The target was a STAS/SEC14 domain-containing protein from an Acidobacteriota bacterium.

Target sequence, possibly a single domain of the protein: MPTDFIKKHECGQQWTALERPDICRLTLQGKVTLEECRQINQAHLEYARDVPYFFYLIDLTSLEDLPPAVRKEASETVKLLPLRGTAVKNAPLRAKVLARLLLTASNLFRRGPEANPLVFVETEEEALAWYEKRRQQIGGEAAA

Starting minibinder sequence: MYTLEELFKMVEELEKERDREYKEVDELFKEKGNSEEGQRALVEMLKRFAKALSEIDEAFDRR

This is the structural model for those sequences.
Amino acid sequence: MPTDFIKKHECGQQWTALERPDICRLTLQGKVTLEECRQINQAHLEYARDVPYFFYLIDLTSLEDLPPAVRKEASETVKLLPLRGTAVKNAPLRAKVLARLLLTASNLFRRGPEANPLVFVETEEEALAWYEKRRQQIGGEAAA
Amino acid sequence: MYTLEELFKMVEELEKERDREYKEVDELFKEKGNSEEGQRALVEMLKRFAKALSEIDEAFDRR
Repeated sequence: MPTDFIKKHECGQQWTALERPDICRLTLQGKVTLEECRQINQAHLEYARDVPYFFYLIDLTSLEDLPPAVRKEASETVKLLPLRGTAVKNAPLRAKVLARLLLTASNLFRRGPEANPLVFVETEEEALAWYEKRRQQIGGEAAA
Repeated sequence: MYTLEELFKMVEELEKERDREYKEVDELFKEKGNSEEGQRALVEMLKRFAKALSEIDEAFDRR
């Protein structure tokens, strides 16, 4: 009998989990440290071994800062992850800029069904509906 | 010094341009296969966009 969560990690003040079957949740708050970033990166690399691809659901409500070194290290790992869509929930404008900079850099080599497009949402329900559209796009392109 | 709104739009516009140019490179690969011309076009595109993103990232940090 499977559990409700496959994996779950607390990395300092940050939190991440892999929800069955294909959603990686990430909550960032305050000023993210390099150590927290590295722990998150390792957790996400571990999650990537368990699924063919996943979506990011990121909550940035309380994010205060991603220092330049953290942004660089996160972007380098995100490039390697089997991400097929990123939804960012509750991002104030500064966090939206940071997310867009990071995800655009990490997405330079991705195209077609391997793309990791970014959307900003207000609710989890919006993200879940969007992932369903993404699953159809990925399935349609892969089948063709 | 750029505002947050300006920085957001700058990255958004860069993404649109990258998507358009990527489609052009993809069409080149479809028409000519994996050619030296296609590979060179892809490398030069990625270099330009990586540099442009780095400049926006630095502008964000100067705020």

All structures and binding outcomes here were computed, and none was measured.

Engineered into the starting design, Phe60→Leu greatly loosened predicted binding. On the binder's second helix, Phe60 had rested against target Arg94, Val97, Leu98 and Leu101, whereas leucine reached only Val97 and Leu98. The smaller side chain probably filled this largely nonpolar patch less well, and the starting design remained the current lead.

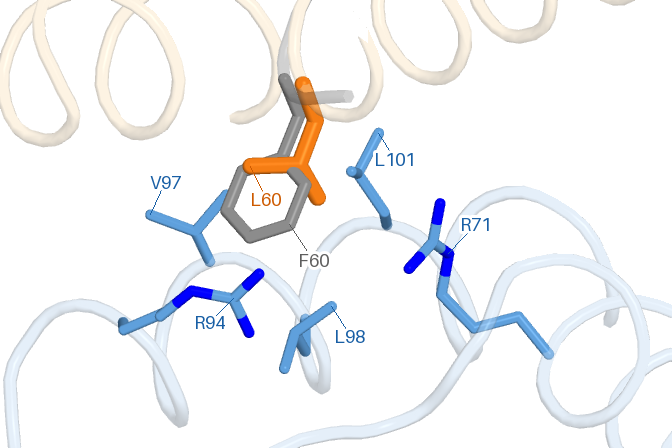
Phe60→Leu, with the old side chain in gray, the new one in orange, and target residues including Arg94, Val97, Leu98 and Leu101 in blue. Each close-up shows one of several predicted models, with close polar atoms joined by dashes; some don't hold up in repeat predictions, and the text doesn't count them.

Relative to the current lead, Leu53→Tyr sharply weakened the modelled association. Either side chain at this second-helix position lay against target Thr104 and Ala105, although binder Glu15 stopped packing against target Arg100. Tyrosine may have been too bulky to fit without disturbing the interface.

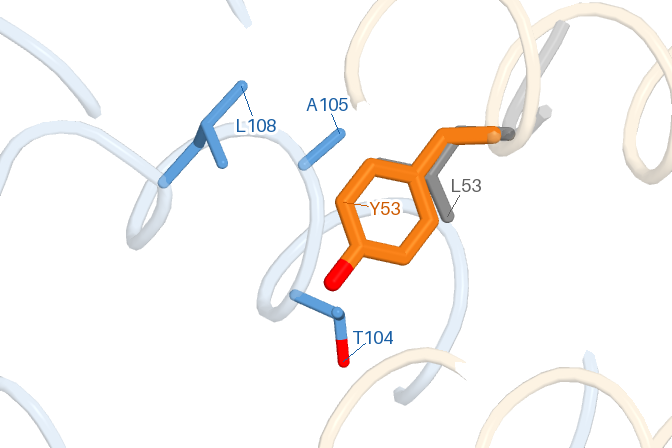
Leu53→Tyr beside target Thr104, Ala105 and Leu108.

The candidate containing Phe8→Leu, Val11→Ala and Asp57→Met was predicted to bind more tightly. On the first helix, Leu8 kept target Lys96, Val97 and Arg100 but gave up Phe120, while Ala11 still met target Arg100 and Leu101. On the second, Met57 exchanged a salt bridge with target Arg71 for packing against Arg71 and Leu101, and binder Phe60 lost touch with that leucine. Smaller residues on one helix and more nonpolar surface on the other may have improved the fit, but no edit could be credited alone. All three were carried forward.

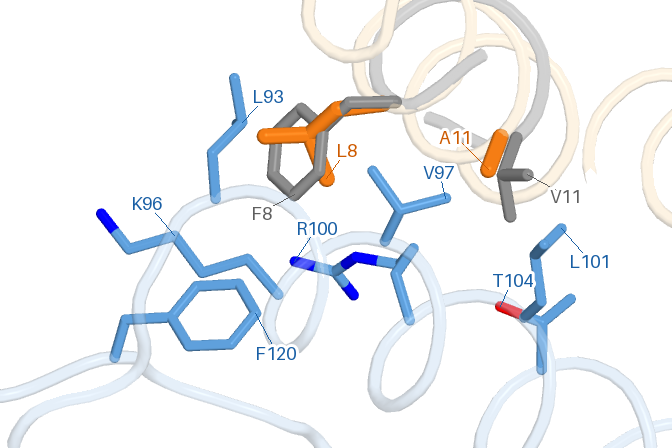
Phe8→Leu and Val11→Ala among target residues including Lys96, Val97, Arg100, Leu101 and Phe120.

Introduced together into the current lead, Leu4→Arg, Glu15→Gln and Tyr22→Trp loosened predicted binding severely. Along the first helix, Leu4 had touched target Leu93, Arg94 and Val97, Glu15 had formed a salt bridge with target Arg100, and Tyr22 had met target Leu108 and Arg111. The candidate could not be placed reliably on the target, so its contacts were unknown. Adding positive charge and removing negative charge opposite an arginine-rich surface was a plausible cause. The set was dropped.

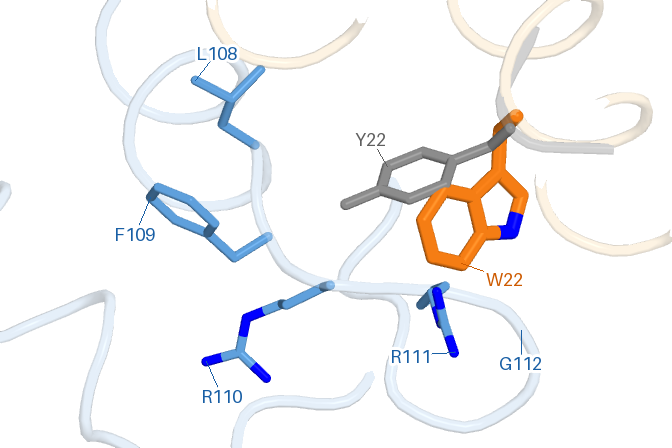
Tyr22→Trp, with the candidate laid onto the earlier design's pose, near target Leu108, Phe109 and Arg111.

Compared with the current lead, Leu8→Tyr, Leu42→Met and Phe60→Tyr weakened the computed association. Tyr8 reached target Phe120 and hydrogen-bonded to target Arg100, while binder Glu12 lost its packing on that arginine. Position 42, on the second helix, only grazed target Arg111 before and after. Tyr60 replaced packing on target Arg94 with a hydrogen bond. The new bonds may not have repaid the cost of taking hydroxyl groups out of water.

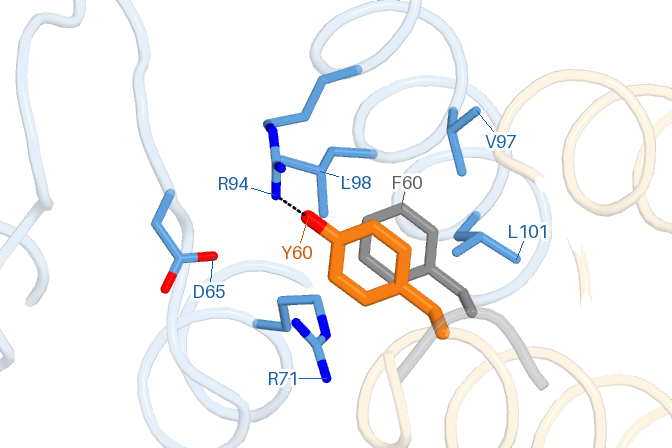
Phe60→Tyr among target residues including Arg71, Arg94, Val97 and Leu98.

The sequence carrying Glu12→Ala, Tyr22→Trp and Phe60→Met was predicted to bind far more loosely. Ala12, on the first helix, gave up a salt bridge and most contact with target Arg100. Trp22 kept tyrosine's contacts and added target Phe109, while Met60 held target Arg94, Val97 and Leu98 but lost Arg71. The missing charge or the missing ring at position 60 seemed the likelier liabilities, though the effects could not be separated.

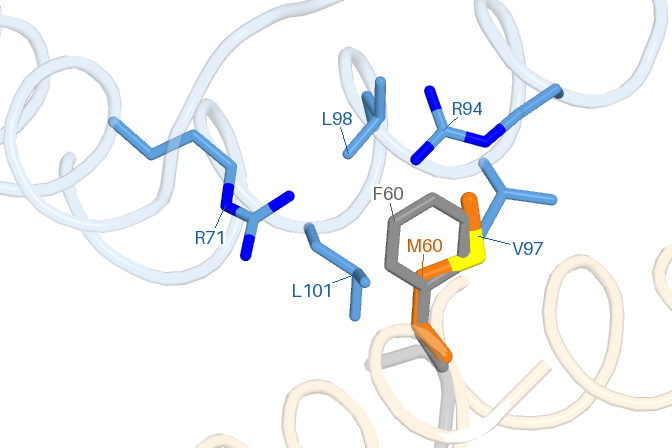
Phe60→Met facing target Arg71, Arg94, Val97, Leu98 and Leu101.

Built into the current lead, Leu53→His tightened predicted binding. Histidine kept leucine's contact with target Ala105, left Thr104, and both packed against target Leu101 and hydrogen-bonded to its backbone. Elsewhere, binder Arg18 gained a bond to the backbone of target Thr104, and binder Tyr22 traded its bond to target Leu108 for contact with Phe109. A compact polar ring apparently suited a site where the larger tyrosine had not, and the edit was kept.

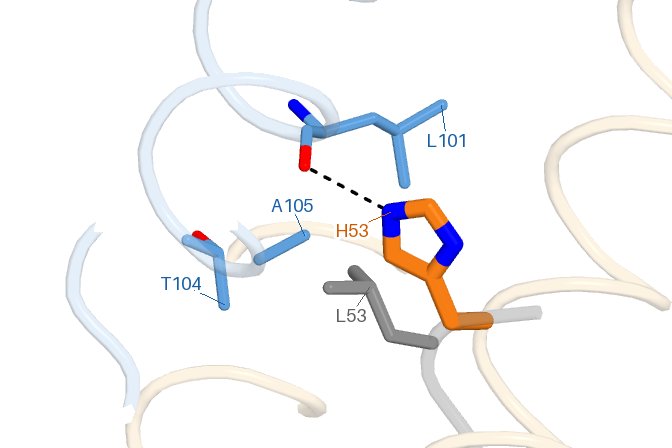
Leu53→His beside target Leu101, Thr104 and Ala105.

Against this new lead, Asp26→Trp weakened the modelled association. Asp26, late in the first helix, had formed a salt bridge with target Arg111, but tryptophan found no stable partner. Binder Phe49 also lost contact with target Leu108. Charge seemed more useful than bulk at this end of the interface.

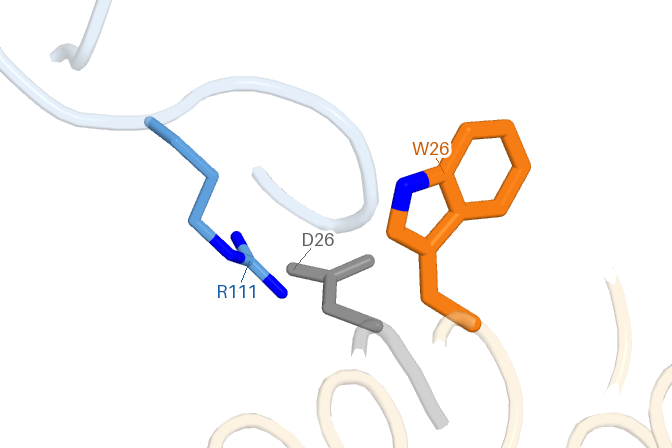
Asp26→Trp near target Arg111.

The candidate containing Leu7→Gln was expected to bind more loosely. Both side chains touched target Val97 from the first helix, so the contacts alone did not explain the result. A polar amide was presumably a poorer neighbor for valine.

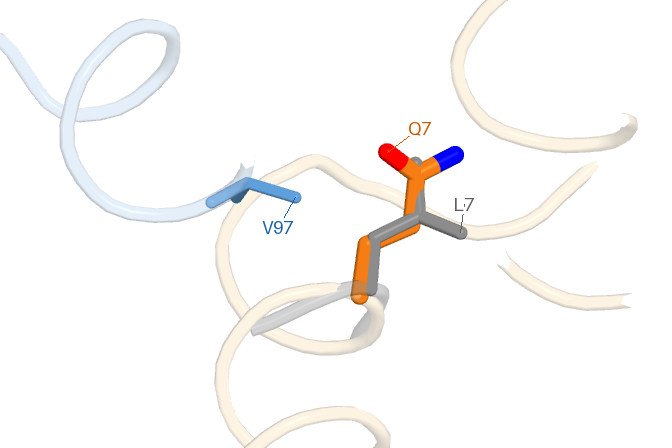
Leu7→Gln next to target Val97.

Engineered into the current lead, Leu8→Val, Tyr22→His and Phe49→Asp greatly loosened computed binding. Val8 swapped target Lys96 for Leu93, and His22 left target Phe109 while bonding to the backbone of target Leu108 and Arg110. On the second helix, Phe49 had covered target Thr104, Ala105 and Leu108, but aspartate retained only Leu108. Putting a charge in place of that nonpolar cover may have outweighed the added hydrogen bonds, although it was not tested alone.

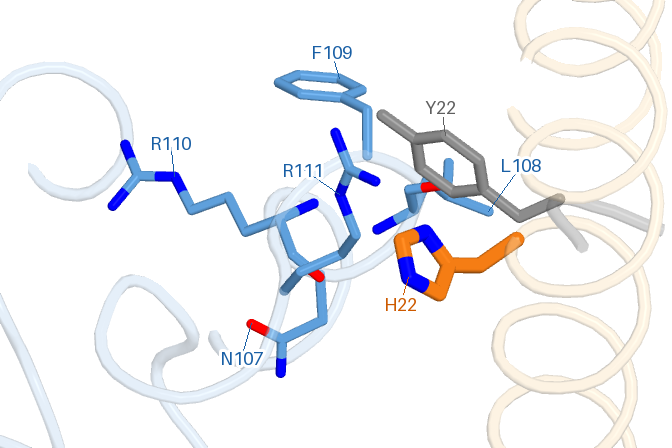
Tyr22→His alongside target Asn107 through Arg111.

Relative to the current lead, Phe60→Trp markedly weakened the predicted association. Tryptophan met the same target residues, Arg94, Val97 and Leu98, yet binder Glu15, Arg18 and Tyr22 lost packing against target Thr104, Leu108 and Phe109, respectively. Those distant losses suggested that the larger ring shifted how the whole binder sat.

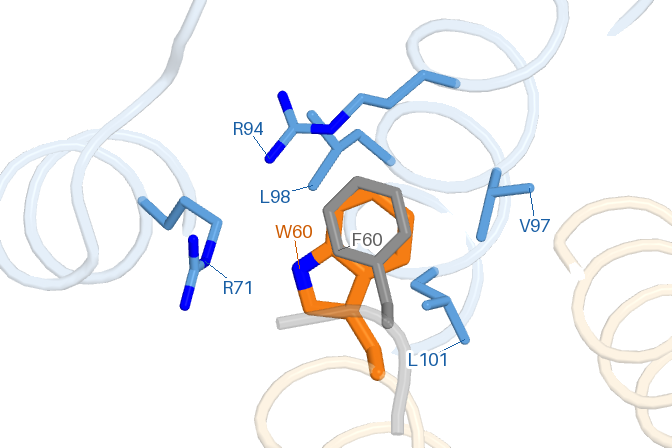
Phe60→Trp among target residues including Arg94, Val97 and Leu98.

The sequence containing Asp61→Asn was predicted to bind about as tightly as the current lead. Near the end of the second helix, a salt bridge with target Arg71 became a hydrogen bond. A neutral polar partner appeared sufficient there, but the edit was not adopted.

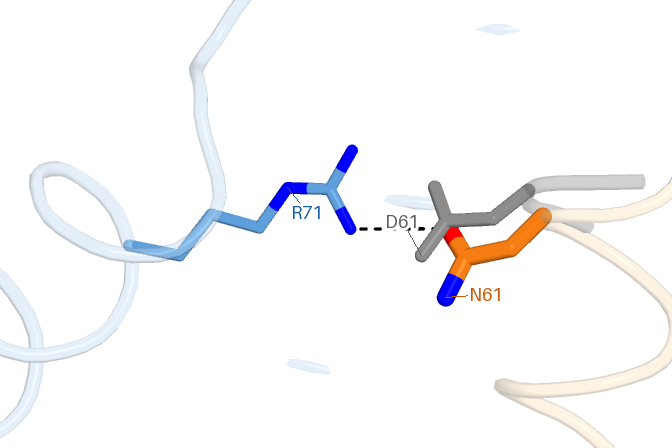
Asp61→Asn opposite target Arg71.

Placed in the current lead, Glu15→Asp loosened modelled binding. Aspartate preserved the salt bridge with target Arg100 but hydrogen-bonded to target Thr104 instead of packing against it, and binder Phe49 lost target Leu108. With the charge unchanged, glutamate's extra reach probably mattered.

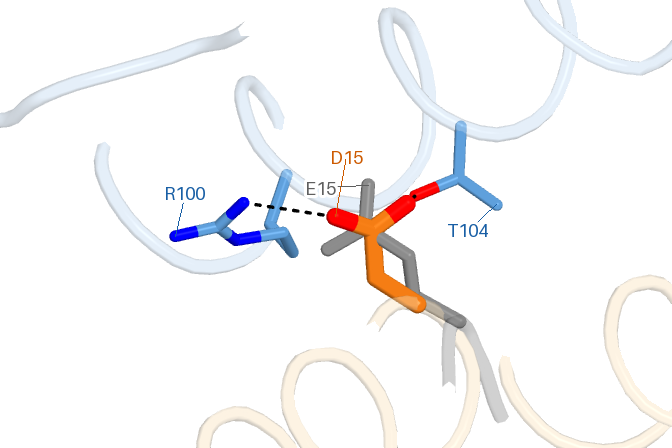
Glu15→Asp with target Arg100 and Thr104.

Compared with the current lead, Tyr22→Trp strengthened the predicted association. Tryptophan kept tyrosine's packing on target Phe109 and Arg111 and added a hydrogen bond to the backbone of target Leu108. Binder Leu14 and Arg18 also settled against target Thr104, and binder Glu15 against target Arg100. The indole seemed able to provide broad contact and a hydrogen bond at once, and the edit was carried forward. Its earlier appearances in weaker candidates probably reflected the accompanying edits, though those candidates also lacked His53.

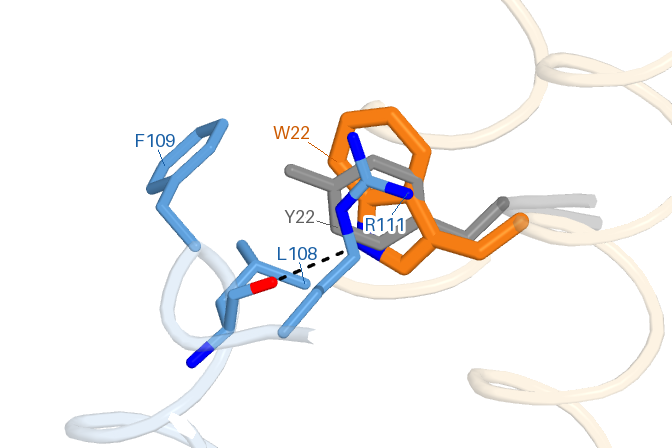
Tyr22→Trp beside target Leu108, Phe109 and Arg111.

The candidate carrying Leu8→Met bound with essentially unchanged predicted tightness. Methionine kept target Lys96 and Val97, left Leu93, and reached Arg100 and Phe120. Meanwhile, binder Leu7 and Glu12 lost packing on target Val97 and Arg100, respectively. Gains and losses may have cancelled, and leucine stayed.

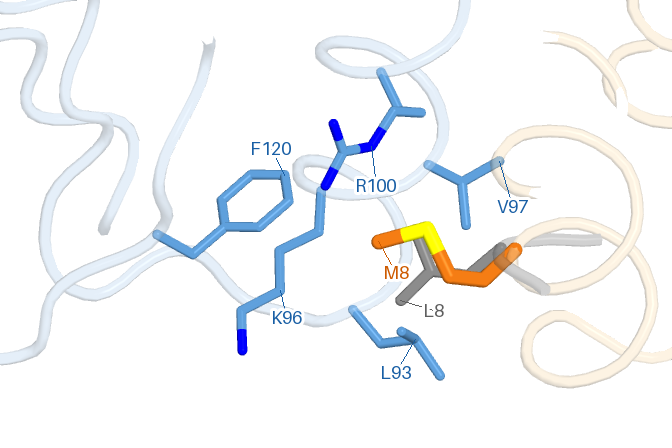
Leu8→Met among target Leu93, Lys96, Val97, Arg100 and Phe120.

Introduced into the current lead, Ala11→Glu, Met57→Glu and Phe60→His loosened predicted binding by a wide margin. Glu11 added packing and a hydrogen bond to target Thr104, and Glu57 formed a salt bridge with target Arg71 while losing Leu98. His60 abandoned target Arg94, Val97 and Leu98 and touched only Leu101. Surrounding target Leu101 with polar groups likely cost more than the new bonds returned, and none of these edits was kept.

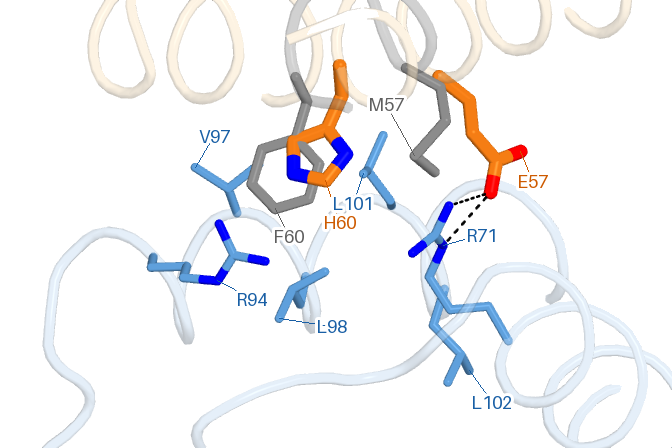
Phe60→His and Met57→Glu facing target residues including Arg71, Arg94, Val97, Leu98 and Leu101.

The best design combined Phe8→Leu, Val11→Ala, Tyr22→Trp, Leu53→His and Asp57→Met. It was predicted to bind far more tightly than the starting design, with a confidently modelled interface.

Final sequence: MYTLEELLKMAEELEKERDREWKEVDELFKEKGNSEEGQRALVEMLKRFAKAHSEIMEAFDRR

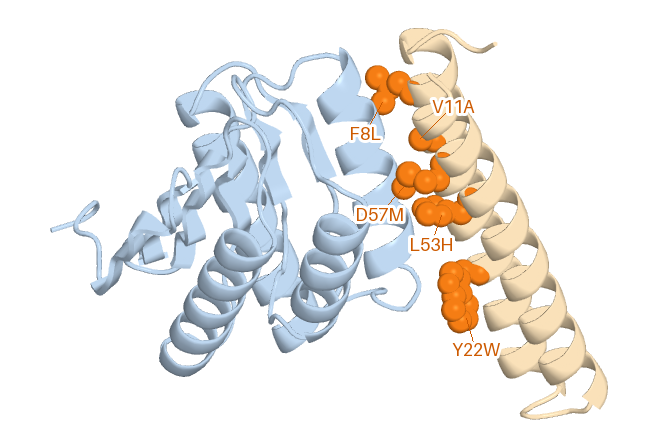
The whole final complex, with the target in pale blue, the binder in pale orange, and side chains that differ from the start as orange spheres.

Overall, the predictions favored a binder that covered target Leu93, Val97, Leu98 and Leu101 with well-fitted nonpolar side chains. Binder Phe60 was especially sensitive, since both leucine and tryptophan carried large penalties, and position 7 preferred leucine to glutamine. Binder Leu8, Ala11 and Met57 were favored as a group, with methionine also tolerated at position 8. Farther along, binder Leu46 and Phe49 covered target Leu108, although neither was tested alone.

The predictions also favored rings that could pack while hydrogen-bonding to the target's backbone, with compact histidine at binder position 53 and broad tryptophan at 22. Acidic residues suited the target's arginines, notably binder Glu15 opposite Arg100 and binder Asp26 opposite Arg111, while a neutral amide sufficed at position 61. The computed outcomes argued against resizing Phe60, placing tyrosine at 53, shortening Glu15 or trading Asp26 for bulk. Less certainly, because the edits came in groups, they also argued against adding charge at binder positions 4, 11, 49 and 57.